A nanobody against a bacterial glucose/sorbosone dehydrogenase domain-containing protein

A proline, its ring set in a strand among charged and polar neighbours, is the landmark of this site. The target is a bacterial glucose/sorbosone dehydrogenase domain-containing protein, possibly just one domain of it, and the binder is a nanobody. Every structure and outcome here is computed, with nothing measured in a lab.

Target sequence: MLAKQNAPDESIVGSVAYSFGIAPRITGFIFLTNMGKLYKLENKNPRTLGEKIEPAGQIADKNNFITFTRTTYGDDISQFFIAVTRTGEVFTSPDLNTWTAKDSVPIKK

Starting nanobody: QVQLQESGGGLVQAGGSLRLSCAASGSSVSKYSTTWYRQAPGKQREWVATMFTSGSTNYASSVEGRFTLSRDNAKNTVYLQMNSLKPEDTAVYYCNLNNVKEEYWGQGTQVTVSS

Folding the sequences together gives this model.
């Protein structure tokens, strides 16, 4: 997936586990690239690791994402995901599908 | 429920063009990554191209420069413009809409490129 890049090579920033729902419970891993693109490795079921990595979305059309993590309450009663760019722009999501820009981290440059 | 209808496949001579359509109902295509896959007889399904939710696109190296994705939000449709077609592009093409919790597949449309 290297078409039409005018920036540094695409790289993986990080991966985060997710768990949604109760019946069925959907679990897996989400990978973020520096370009804000998301890929998922969704488990076949909670006891069986997935095998196929698939495109799943994009946080924003940028090339400088550097962090990706989550916080939870009760393991998976609620979750918030956060991604941050090198310039301190912050994006959050409760569901990995809808992303909201927040106030930036006020770093120089 | 989201439903996908693919269209635009057919028989074409090498060097020709086709435009595939993936029309969605039940939700906006812009909420999903839209991916075209293809599968030739006796081969594994192959990733062809993805339009991400922002409109950014990635293409497989075998089709880059020849295939172009576009999206018409008013018609809720993603297009795959296929130019300079080769016999090795012959396959059933599948449209896939995907996000973290949801995945939808079309039924596939046959593309046959004669030499």

Numbering runs sequentially along each chain and follows no antibody scheme. The proline is target P55. The binder's CDR1 and CDR2 meet it, with CDR2 also reaching target K37, Y39 and Q58, while CDR3 lies against target Y18, F20, K40 and N97. Each mutant carries one binder edit and is compared with the working design, the best so far, which at first is the starting nanobody.

Q: What does Y59->W do in CDR2?

A: It is expected to reduce affinity sharply. Binder Y59 has no steady contact with the target, yet the mutant cannot be placed with confidence. The contacts do not explain this, though the larger ring may disturb its surroundings.

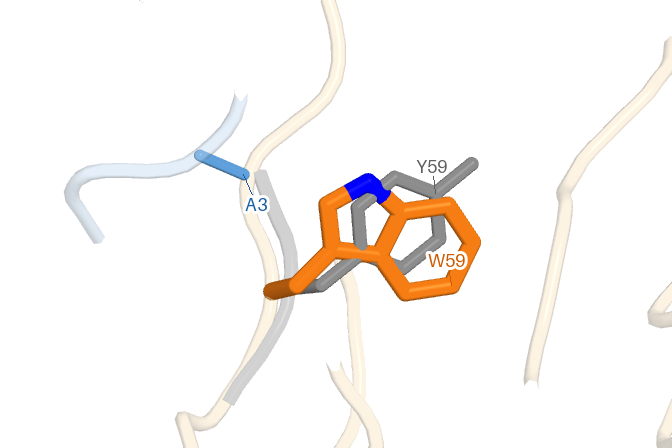
Y59->W is overlaid on the earlier pose near target A3, with the old side chain gray, the new one orange and the target blue. The close-ups each come from a single predicted structure, whose polar contacts are dashed; the description keeps to bonds found in a majority of the models.

Q: How does F52->L, also in CDR2, fare?

A: A large drop in affinity is expected. Binder F52 rests against target K37, Y39, P55 and Q58, whereas the leucine mutant has no reliable pose. Leucine is hydrophobic too, but probably lacks the broad, flat face needed to cover these residues together.

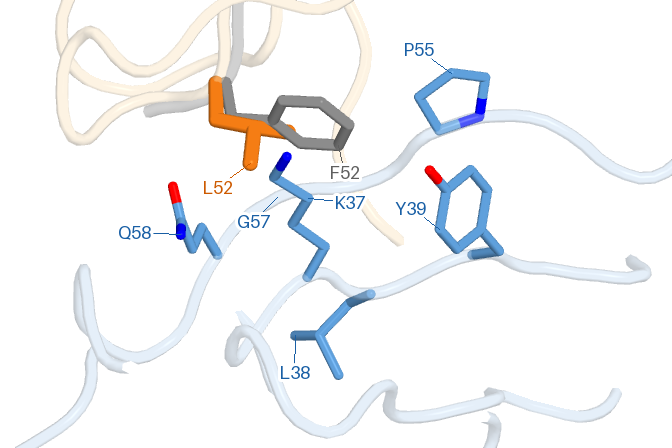
F52->L is overlaid on the earlier pose by target K37, Y39, P55 and Q58.

Q: What follows from S56->M in CDR2?

A: This edit is expected to reduce affinity greatly. The serine hydrogen-bonds to target Q58 and D61, and with methionine the placement becomes uncertain. A long nonpolar side chain seems a poor substitute for a small hydroxyl on this polar patch.

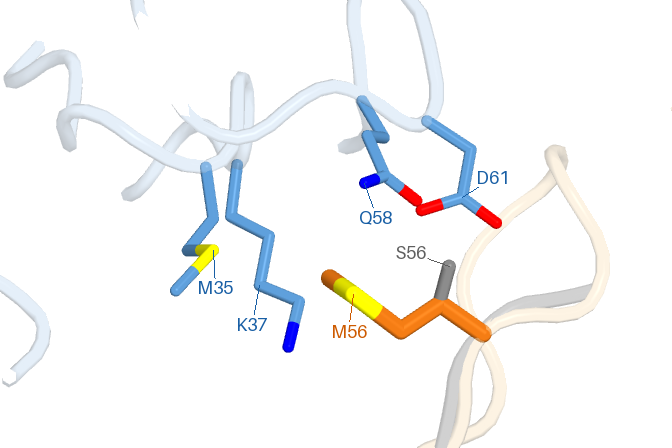
S56->M is overlaid on the earlier pose near target K37, Q58 and D61.

Q: And N58->A, further along CDR2?

A: Much lower affinity is expected. Binder N58 hydrogen-bonds to target K37 and Y39, which alanine's methyl group cannot do. No dependable complex emerges, suggesting that these bonds help locate the loop.

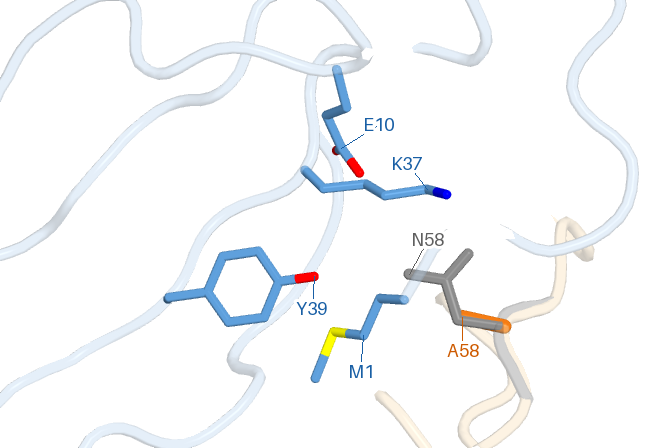
N58->A is overlaid on the earlier pose near target K37 and Y39.

Q: What is the effect of F52->I?

A: Isoleucine is expected to reduce affinity steeply. Phenylalanine's fit against target K37, Y39, P55 and Q58 gives way to an uncertain pose. Moving the aliphatic branch closer to the backbone apparently does nothing to replace the ring.

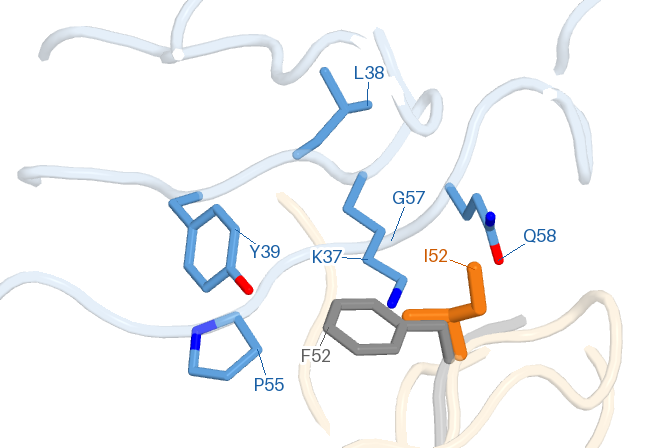
F52->I is overlaid on the earlier pose by target K37, Y39, P55 and Q58.

Q: What happens with S54->N in CDR2?

A: Expected affinity falls a long way. Binder S54 both touches and hydrogen-bonds to target Q58, but the mutant has no trustworthy placement. Asparagine can also form hydrogen bonds, so its longer reach or different shape may be the difficulty.

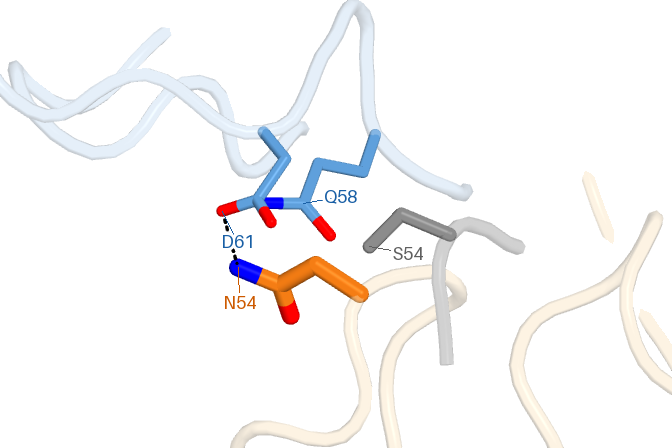
S54->N is shown with target Q58 and D61.

Q: How does F52->Q compare with the working design?

A: It is expected to reduce affinity severely. Glutamine could in principle hydrogen-bond to target K37, Y39 or Q58, but no convincing pose appears. A flexible amide probably cannot cover target P55 and its neighbours as the aromatic ring does.

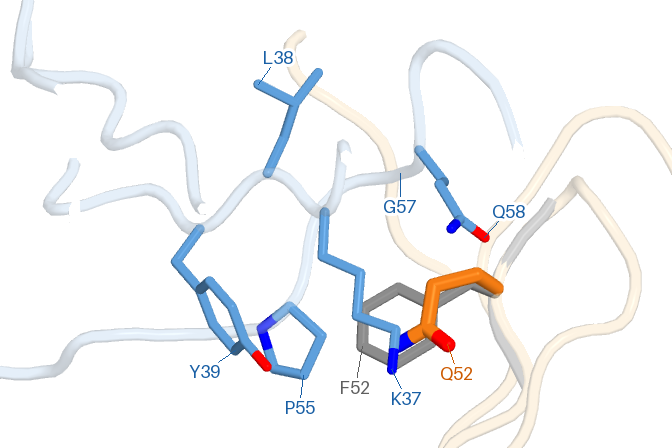
F52->Q is overlaid on the earlier pose by target K37, Y39, P55 and Q58.

Q: Turning to CDR3, what does E103->D do?

A: The expectation is a major loss of affinity. Binder E103 lies near the like charge of target E54. Aspartate keeps that charge on a shorter arm, and the pose becomes unreliable. This one contact does not account for so large an effect.

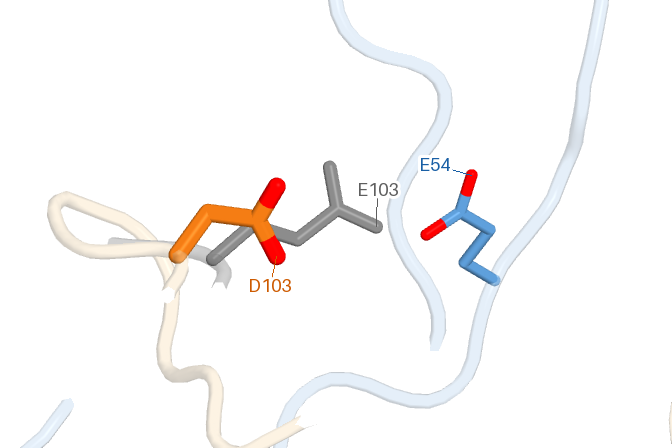
E103->D is shown with target E54.

Q: What comes of S54->D?

A: Aspartate is expected to reduce affinity heavily. Serine's hydrogen bond to target Q58 gives way to an ill-defined complex. Repulsion from nearby target D61 may contribute, but neutral asparagine fares badly too, so their shared shape could matter.

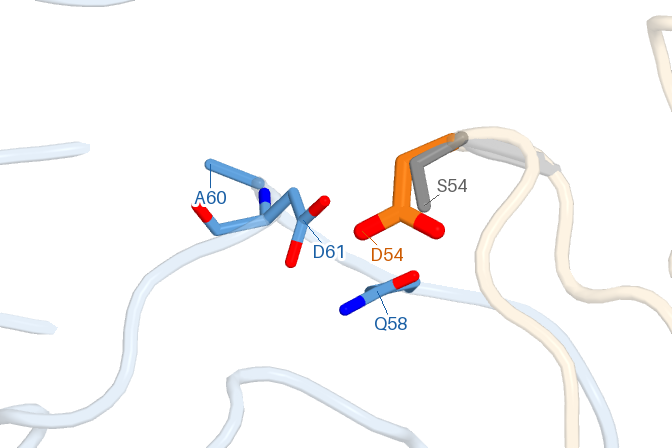
S54->D is overlaid on the earlier pose near target Q58, A60 and D61.

Q: Where does F52->M lead?

A: Far weaker affinity is expected. Methionine is long and nonpolar, yet the mutant does not settle against target K37, Y39, P55 and Q58. The ring's rigidity and flatness seem to count beyond its hydrophobicity.

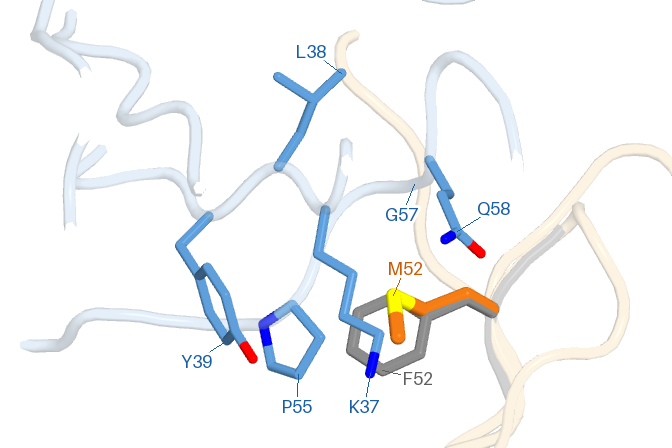
F52->M is overlaid on the earlier pose by target K37, Y39, P55 and Q58.

Q: What about N99->Y in CDR3?

A: The edit is expected to reduce affinity by a wide margin. Binder N99 nestles against target N97 while its backbone hydrogen-bonds to target K40. The mutant cannot be positioned reliably, perhaps because tyrosine is too bulky to reproduce that close fit.

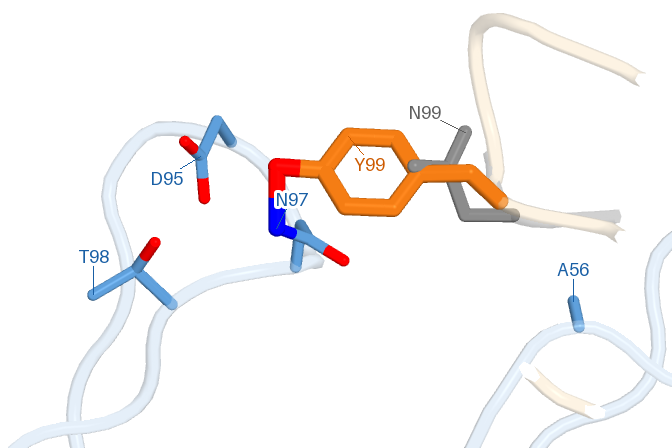
N99->Y is shown with target A56, D95 and N97.

Q: How does S54->V fare?

A: It is expected to enhance affinity, and this mutant becomes the working design. Valine gives up the hydrogen bond to target Q58 but still leans on that residue. Elsewhere, binder T53 now touches target G57, and binder K101 reaches target I26. Compact nonpolar packing appears to suit this spot better than the hydroxyl, or the polar ends of asparagine and aspartate.

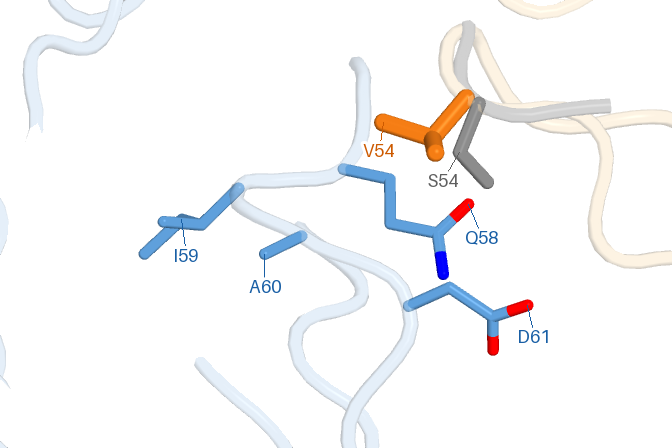
S54->V is shown with target Q58, I59, A60 and D61.

Q: With V54 carried forward, what does T35->P do in CDR1?

A: A steep decline in affinity is expected. Binder T35 only grazes target P55, yet the mutant loses any well-defined pose. So light a contact explains little. More likely proline, with its constrained backbone and no amide hydrogen, distorts the binder locally.

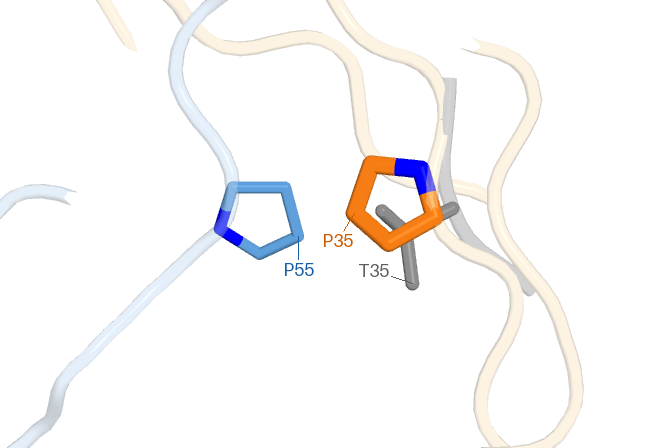
T35->P is overlaid on the earlier pose near target P55.

Q: What results from F52->T?

A: Threonine is expected to reduce affinity drastically. It is probably too short to span target K37, Y39, P55 and Q58, and the placement is doubtful. Like the aliphatic and amide replacements before it, it lacks the aromatic face this patch seems to need.

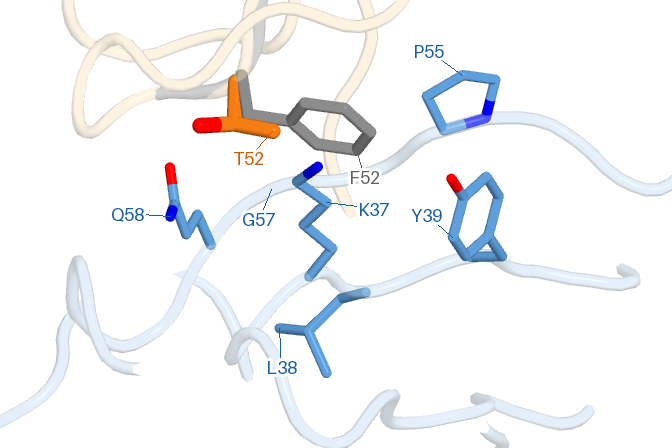
F52->T is overlaid on the earlier pose by target K37, Y39, P55 and Q58.

Q: What is the effect of Y59->F?

A: Affinity is expected to stay about the same. Neither ring holds a steady contact with the target, so the tyrosine hydroxyl appears dispensable. The working design keeps Y59.

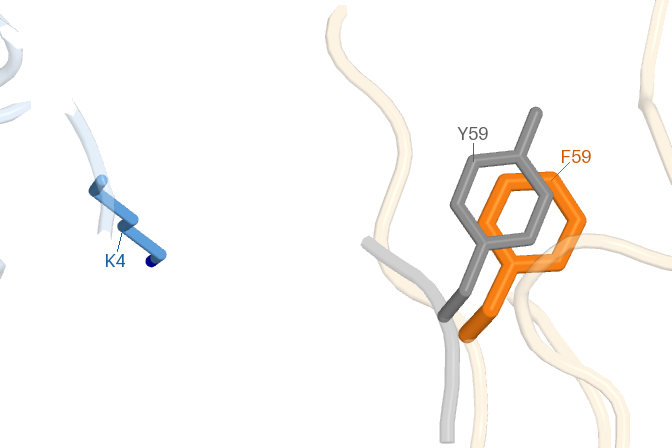
Y59->F is shown with target K4.

Q: And Y59->M?

A: This edit is expected to leave affinity essentially unchanged, and it is not kept. Methionine, like tyrosine, makes no lasting contact with the target. The position seems not to need a ring. Tryptophan's bulk may explain its different outcome, though that edit was made before V54 was present.

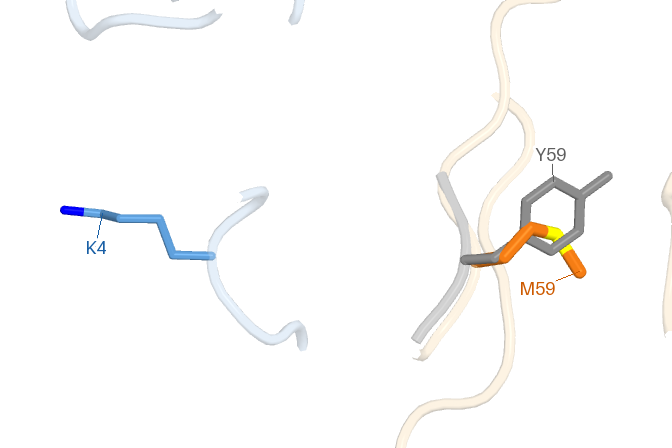
Y59->M is shown with target K4.

Q: What does K101->L do in CDR3?

A: Leucine is expected to enhance affinity, so it joins V54 in the working design. Lysine lies against target F20 and I26, and leucine keeps those contacts while its backbone gains a hydrogen bond to target E42. Binder E103 also forms a salt bridge with target K44. An uncharged side chain plausibly suits this hydrophobic patch better and lets the loop settle.

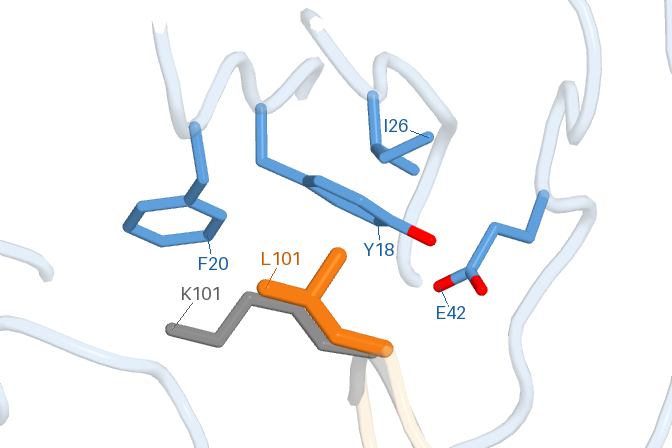
K101->L is shown with target Y18, F20, I26 and E42.

Q: With V54 and L101 in place, how does N99->G fare?

A: It is expected to reduce affinity substantially. Glycine keeps the backbone bond to target K40 but loses the packing on target N97. Binder V100 picks up contacts with both residues while leaving target Y18 and F20, and binder L101 loses its bond to target E42. Taken with the tyrosine mutant, this suggests that asparagine's moderate size holds CDR3 in position.

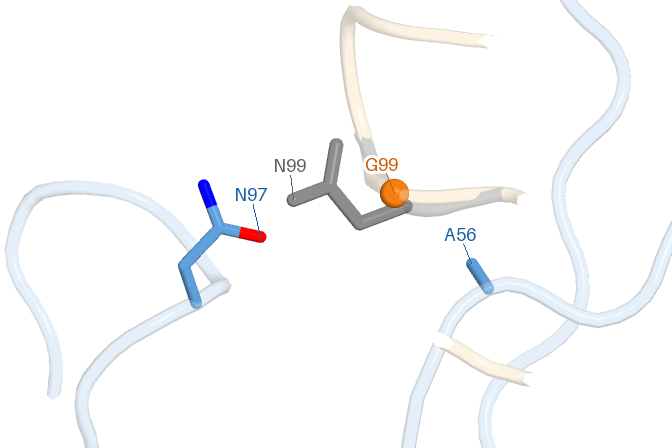
N99->G is shown with target A56 and N97.

Q: What happens with S33->T in CDR1?

A: A clear reduction in affinity is expected, so S33 stays. Threonine keeps serine's contact with target P55 and its hydrogen bond to the target G57 backbone. It also touches target A56, and binder V100 gains packing on target N97. However, binder F52 and T53 lose contact with target G57, and binder S56 loses its backbone bond to target Q58. The extra methyl may nudge CDR2 away.

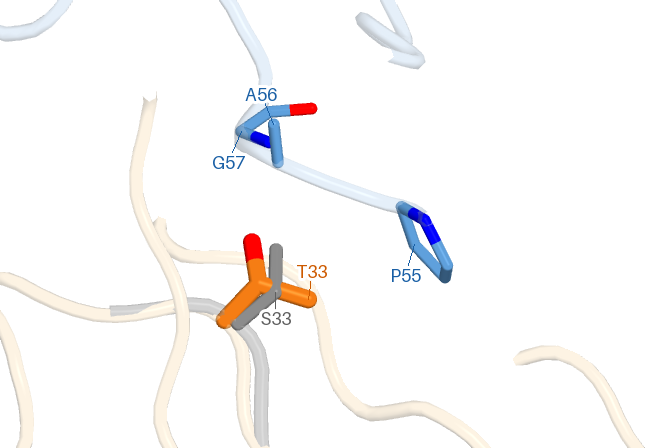
S33->T is shown with target P55, A56 and G57.

The best design overall carries S54->V and K101->L. It has a confidently modelled interface and is expected to enhance affinity greatly over the starting nanobody.

Final nanobody: QVQLQESGGGLVQAGGSLRLSCAASGSSVSKYSTTWYRQAPGKQREWVATMFTVGSTNYASSVEGRFTLSRDNAKNTVYLQMNSLKPEDTAVYYCNLNNVLEEYWGQGTQVTVSS

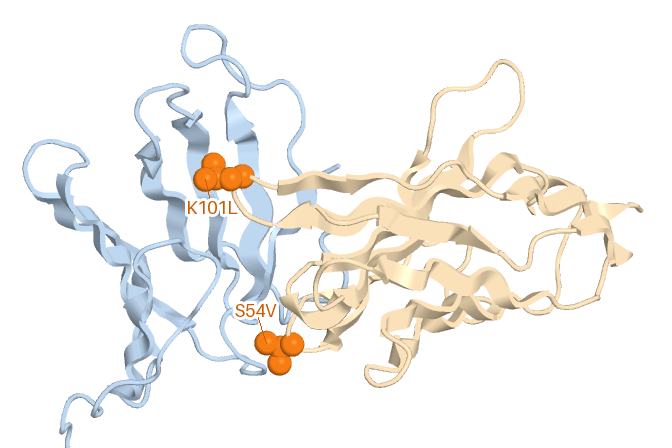
The final complex shows the target in pale blue, the binder in pale orange and the changed side chains, V54 and L101, as orange spheres.

Around target P55, the predictions favor a flat aromatic ring at binder 52, where no replacement tried matches phenylalanine's cover of target K37, Y39, P55, G57 and Q58. Beside it they favor a compact nonpolar residue at binder 54, with valine resting on target Q58, A60 and D61. Small polar side chains complete this region: binder S33 bonds to the target G57 backbone, binder S56 to target Q58, and binder N58 to target K37 and Y39.

In CDR3, the predictions favor asparagine at binder 99 against target N97, and leucine at binder 101 against target F20 and I26. Binder V100, which is never edited, covers target Y18, F20 and L96. Glutamate is preferred to aspartate at binder 103, and in the final design it pairs with target K44 despite the nearby target E54.

The binder edits to avoid, by these predictions, are losing the ring at 52, asparagine or aspartate at 54, methionine at 56, alanine at 58, tyrosine or glycine at 99, proline at 35 and threonine at 33. Binder 59 accepts phenylalanine or methionine without benefit, while tryptophan is disfavored there.